Mutations in a nanobody against a Myxococcia CYTH domain-containing protein

Target, the CYTH domain-containing protein: MGTEIERKFLVDVARLPREALREGSRFVQGYLSLSPTVRVRVSERPGLPTEAWITVKGPGGLMRAEYEYAIPVEDARAMVLLCVASLRKTRFRVLVGDHVWDLDQYHDRYEGLWIAEIELDEPDEDFTRPPWITDEVTDDPAYTNAAIALGSLPTPTR

Starting nanobody, numbered sequentially along the chain: QVQLQESGGGLVQPGGSLRLSCSASGSISIFNVMGWYRQALGKQRELVANIAAAGIEEYIDSVKGRFTISRDNAKNMVYLQMNSLKPEDTAVYFCNAMQLNRTNVFDFDEYWGQGTQVTVSS

Backbone model:
């Protein structure tokens, strides 16, 4: 893998198109380490085989080193039980203009939180802004998945 | 149906120490993660510290070096030792426990205590 270039936005759920919310993938993500990030993910989607990955991420917001490897699903399930923090989310993929967005719905204590992510080829790449994104949180450490998993983001109001 | 109950809160001067205790009505060995959260007046509840069954500990930055979480499975207790207390630490402190489903990691049970007040007078 190497370097990930990614921007993150909060979401106005009332503006989401209904068709965007079809057949999401369910993730559980466990963290063995938060700094550096060492994360195990189990991914389920109806009609497809379960997948699992281990990811090591470097520091940063927009651009981060990322090393990601497929691992056996049963090992990943066991590794999740060892983690100090975990989160559960459903990911939808939404095409807007020429880009596919990852639209994440968080569960559990963060029910009601949605984050949209777009991966870019270049840091300054232009993209079509969907009407359902709001504030950019790319560089806000409180909105990293690691922080959400640890529960350090204050719970959303309402 | 495990119940968690906190104790050890109180009024303390800045720079002082308190030890919070969380007692469980059943075995805590079933919990993958236990932790302490706090909620100051008018603020949202925030993490203070987590401890995994395997012993991994994580703390928010503002308490690192001052607070220590520990668990005693034999006594079904989790503790938070709070040293060098500051007025900013004033809050209700809650014990939390999470039990992951061994056969379905997407399911879990979460348990909360009722809270104990910590007040650090300025």

All structures and binding effects were computed rather than measured, and could be mistaken.

Versus the starting design, Asn32Ser+Ile56Leu+Phe108Ala was predicted to bind about equally well. In CDR1, Ser32 lost asparagine's hydrogen bond to the target's Leu81 backbone, while Leu56 in CDR2 still rested against target Val84. Ala108 in CDR3 touched target Arg88 but no longer reached target Asp108. The mutations were not kept.

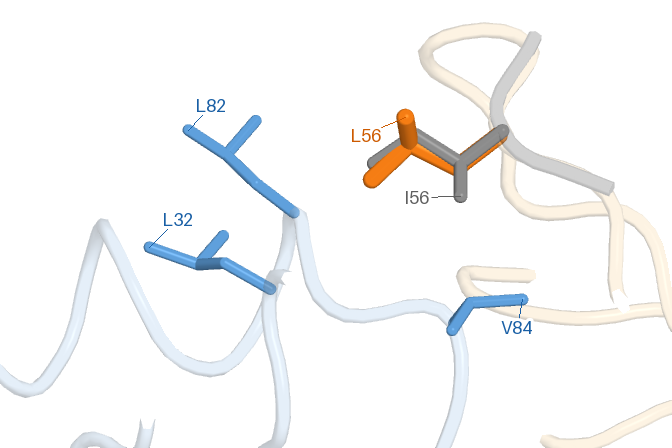
Ile56Leu near target Leu32, Leu82 and Val84, with the old side chain gray, the new one orange and target residues blue. Here and below, any dashes link polar atoms that lie close in one sampled model; some don't hold up in repeat predictions, and the text doesn't count them.

With Ala53Thr+Phe108Lys present, the binder's hold was expected to loosen. Binder position 53 made no lasting contact either way. Lys108 formed a salt bridge with target Asp108 but lay near target Arg88, where repulsion between positive charges may have outweighed the gain.

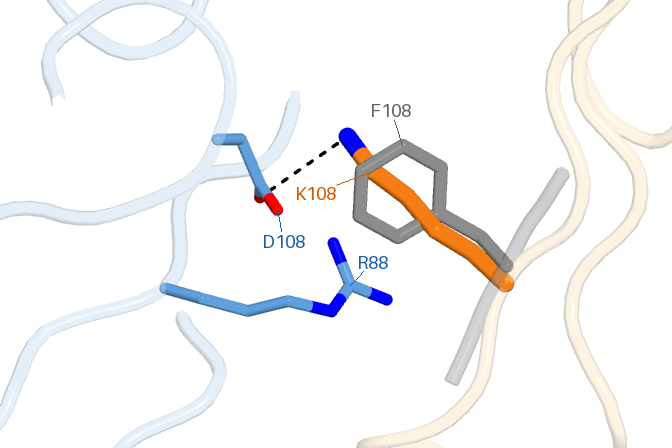
Phe108Lys with target Arg88 and Asp108.

The complex bearing Asn50Leu+Arg102Glu was likely about as tight as the starting one. Leu50 in CDR2 traded a hydrogen bond to the target's Val84 backbone for nonpolar contact with that residue. Glu102 in CDR3 met target Leu81, which arginine had not steadily done. Neither mutation was retained.

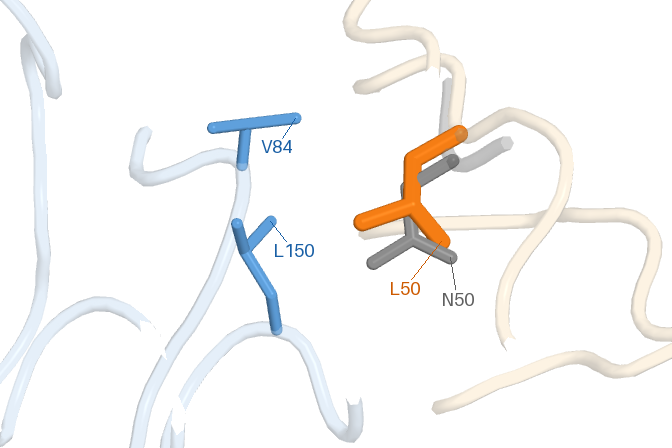
Asn50Leu with target Val84 and Leu150.

Val33Pro+Leu100Phe+Phe108Leu was expected to weaken binding greatly, and no reliable complex emerged. Binder Val33 had contacted target Val84, Leu100 the target's helical Val80 and Leu81, and Phe108 its Arg88 and Asp108. Proline restricts the backbone and may have distorted CDR1, although the three effects could not be separated.

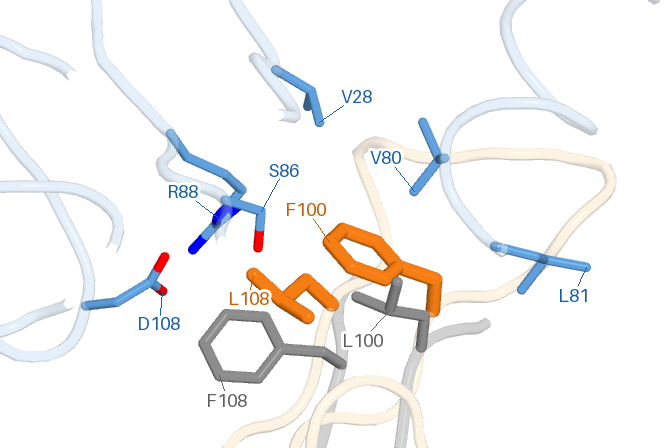
Leu100Phe+Phe108Leu with target Val28, Val80, Leu81, Ser86, Arg88 and Asp108.

If Ile56Leu+Phe106Leu was introduced, predicted binding was far poorer, and the binder could not be placed with confidence. Its Phe106 had lain against target strand residues Arg26, Phe27, Val28, Val42 and Glu44, with a backbone hydrogen bond to target Arg88. Since Ile56Leu had been tolerated earlier, the likelier cause was that leucine could not replace the broad aromatic ring.

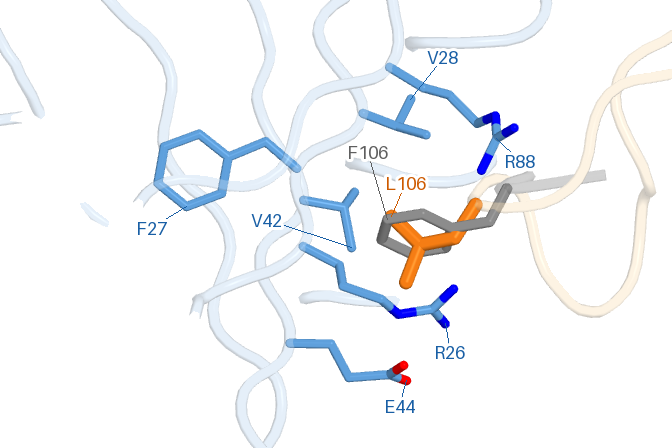
Phe106Leu with target Arg26, Phe27, Val28, Val42, Glu44 and Arg88.

Versus the best design so far, still the starting one, Glu58Ala+Gln99Glu+Leu100Phe+Phe108Leu was probably an equally good binder. The larger Phe100 added contact with target Ser86, but Leu108 only grazed target Arg88, and Ala58 lost target Leu34 and Leu150. Binder position 99 stayed out of steady contact. The tolerance of Leu100Phe+Phe108Leu here pointed to Val33Pro in the earlier loss.

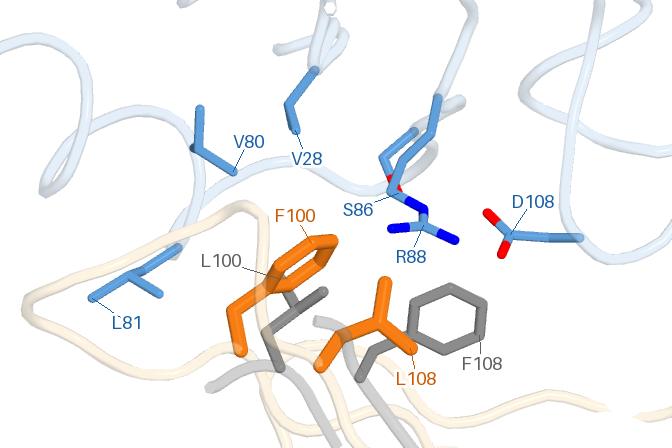
Leu100Phe+Phe108Leu beside target Val80, Leu81, Ser86, Arg88 and Asp108.

With Phe108Leu+Glu110Asp present, the predicted hold loosened sharply, leaving no dependable binding arrangement. Binder Glu110 had formed a salt bridge with Arg109 in a target loop. Aspartate keeps the charge but is one carbon shorter, so it may have fallen short of that partner.

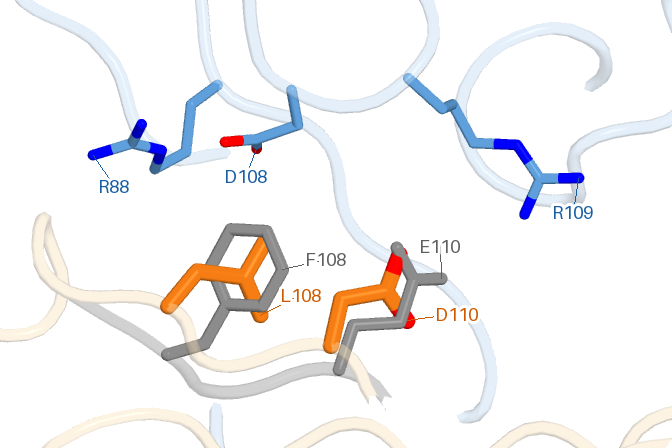
Phe108Leu+Glu110Asp with target Arg88, Asp108 and Arg109.

The complex bearing Asn96Pro+Phe108Tyr+Glu110Tyr was likely much looser than the starting one, and its geometry was uncertain. Tyr110 removed the charge that had paired with target Arg109. Proline at binder position 96, previously in faint contact with that arginine, may also have disturbed the base of CDR3.

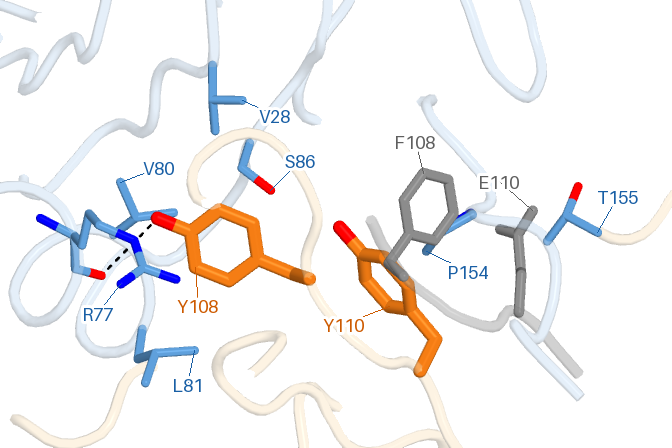
Phe108Tyr+Glu110Tyr with target Val28, Arg77, Val80, Leu81, Ser86, Pro154 and Thr155.

Asn32Leu+Phe106Ile+Glu110Thr was expected to weaken binding severely, and gave no trustworthy complex. It removed the side chain hydrogen-bonded to target Leu81, the ring lying on the target's strands and the charge facing target Arg109. Any of these losses could have contributed.

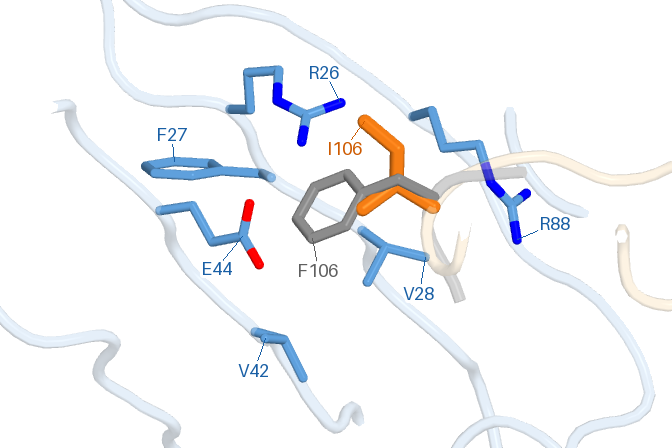
Phe106Ile, overlaid on the earlier design's pose, with target Arg26, Phe27, Val28, Val42, Glu44 and Arg88.

If Glu58Ala+Leu100Phe+Phe108Leu was introduced, binding was likely to remain comparable. Phe100 again reached target Ser86, perhaps offsetting the loss of target Leu34 by Ala58 and of target Asp108 by Leu108. The similar result with and without Gln99Glu suggested that mutation mattered little. The starting design remained the best so far.

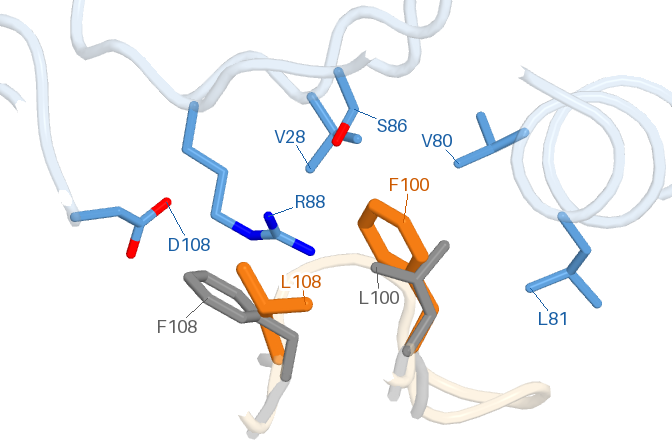
Leu100Phe+Phe108Leu near target Val80, Leu81, Ser86, Arg88 and Asp108.

Versus the best design so far, Leu100Phe+Asp107Glu was probably the stronger binder. Phe100 met target Val80 and Leu81 as leucine had, possibly covering this nonpolar helical surface more fully. The longer Glu107 just reached target Arg88, where its negative charge may have helped. Neither effect was isolated, and both mutations were carried forward.

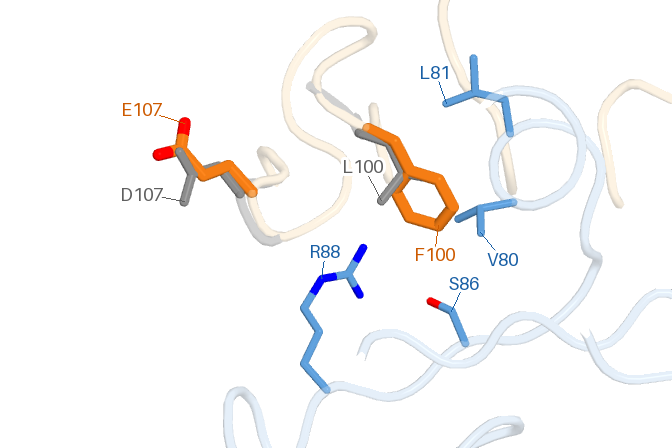
Leu100Phe+Asp107Glu with target Val80, Leu81, Ser86 and Arg88.

With Phe31Leu+Asn50Leu+Phe108Lys+Asp109Tyr added, the binder's hold was expected to tighten. Lys108 hydrogen-bonded to the side chain and backbone of target Ser86 and formed a salt bridge with target Asp108. Unlike in the earlier lysine variant, it showed no close approach to target Arg88, which may explain the different outcome. Leu50 lightly touched target Val84 and Leu150, while binder positions 31 and 109 had no steady partners. All four were kept, with individual contributions unresolved.

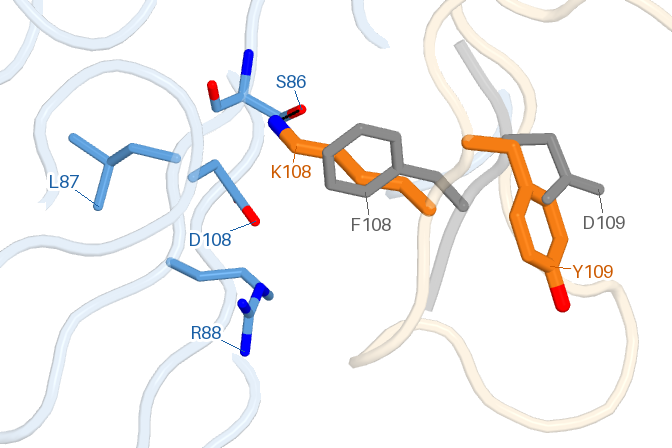
Phe108Lys+Asp109Tyr with target Ser86, Leu87, Arg88 and Asp108.

The complex bearing Asn32Leu+Phe100Met+Lys108Tyr+Glu110Ser was likely far looser than with the best design so far, and could not be modelled reliably. Neutral replacements removed the binder's charges opposite target Asp108 and Arg109. The ring against target Val80 and Leu81 and the hydrogen-bonding Asn32 were also gone, so no single cause stood out.

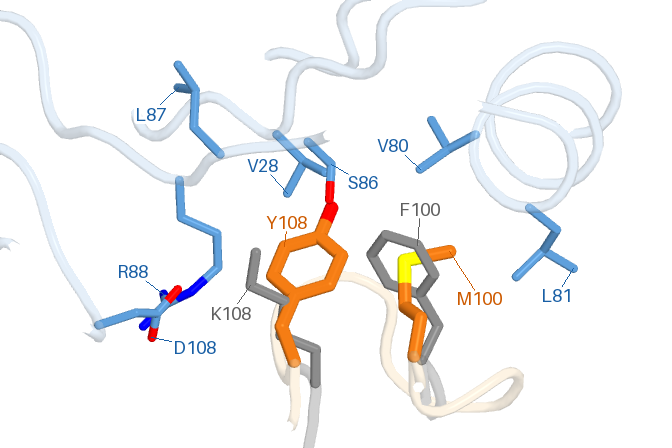
Lys108Tyr+Phe100Met with target Val28, Val80, Leu81, Ser86, Arg88 and Asp108.

Asn96Ser+Val105Pro+Lys108Leu+Glu110Asp was expected to weaken binding markedly, with no credible placement on the target. Binder Val105 had nestled against target Arg77, Val80 and Leu81, and proline may have reshaped CDR3 there. Leu108 could not reproduce lysine's polar bonds, and Asp110 again shortened the partner of target Arg109.

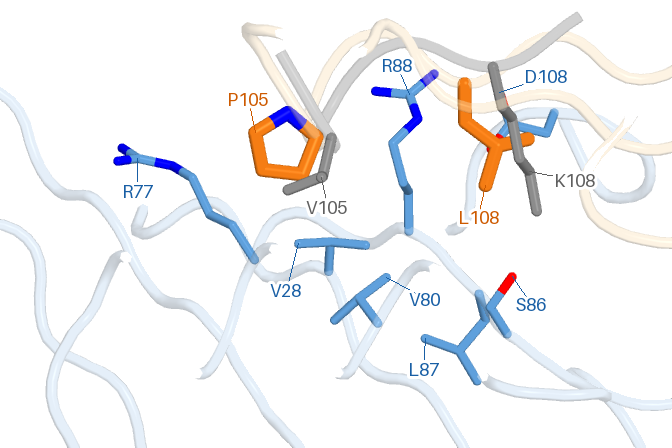
Val105Pro+Lys108Leu with target Val28, Arg77, Val80, Ser86, Arg88 and Asp108.

If Met98Ile+Arg102Glu+Thr103Glu was introduced, binding was likely to be better. Glu102 gained contact with target Leu81, Ile98 lost methionine's faint touch on target Ser86, and Glu103 had no steady partner. These contacts did not readily explain the gain, particularly as Arg102Glu had earlier been part of a neutral variant. All three CDR3 mutations were carried forward.

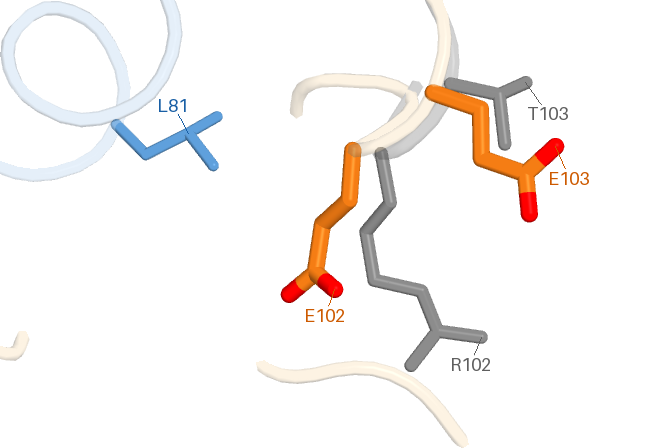
Arg102Glu+Thr103Glu with target Leu81.

Versus the best design so far, Asn32Ser+Val33Ser+Leu50Asn+Glu58Ala was probably a much weaker binder. Asn50 regained its hydrogen bond to the target's Val84 backbone, but Ser33 only skimmed that valine and Ala58 lost both it and target Leu34. Ser32 gave up the hydrogen bond to target Leu81. Because the other three residues had each been tolerated before, suspicion fell on Val33Ser, or on the combined loss of cover around target Val84.

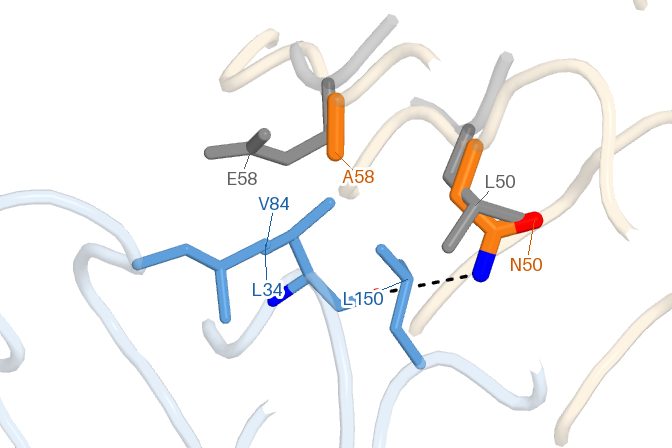
Glu58Ala+Leu50Asn with target Leu34, Val84 and Leu150.

The best design overall carried Phe31Leu+Asn50Leu+Met98Ile+Leu100Phe+Arg102Glu+Thr103Glu+Asp107Glu+Phe108Lys+Asp109Tyr. It was predicted to bind far better than the starting nanobody, through a confidently modelled interface.

Final sequence: QVQLQESGGGLVQPGGSLRLSCSASGSISILNVMGWYRQALGKQRELVALIAAAGIEEYIDSVKGRFTISRDNAKNMVYLQMNSLKPEDTAVYFCNAIQFNEENVFEKYEYWGQGTQVTVSS

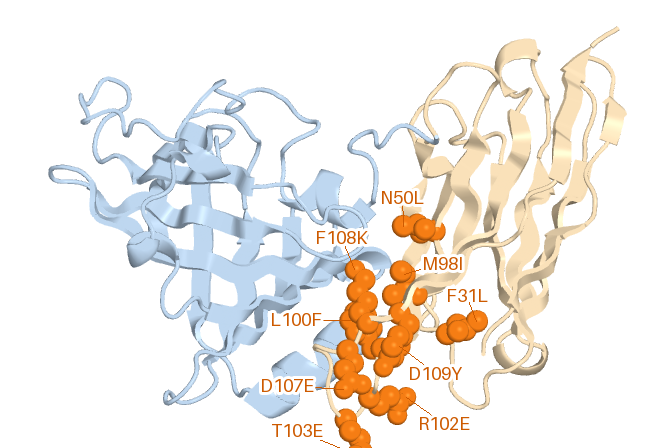
The final complex, with the target pale blue, the binder pale orange and side chains differing from the start as orange spheres.

Overall, the predictions favored a binder with aromatic Phe106 on the target's strands, Phe100 and Val105 on the helix bearing target Val80 and Leu81, and nonpolar Val33 and Ile56 around target Val84. They also favored Glu110 opposite target Arg109, a residue additionally held by the binder's framework Tyr37 and Trp112. Binder position 108 tolerated smaller side chains in some combinations, and lysine appeared useful there when it engaged target Ser86 and Asp108 while avoiding target Arg88. The changes to avoid were aliphatic replacements for Phe106, any replacement of Glu110 tried (even aspartate), proline or serine at binder position 33, and proline at binder positions 96 or 105. Each accompanied a large predicted loss, although always alongside other mutations.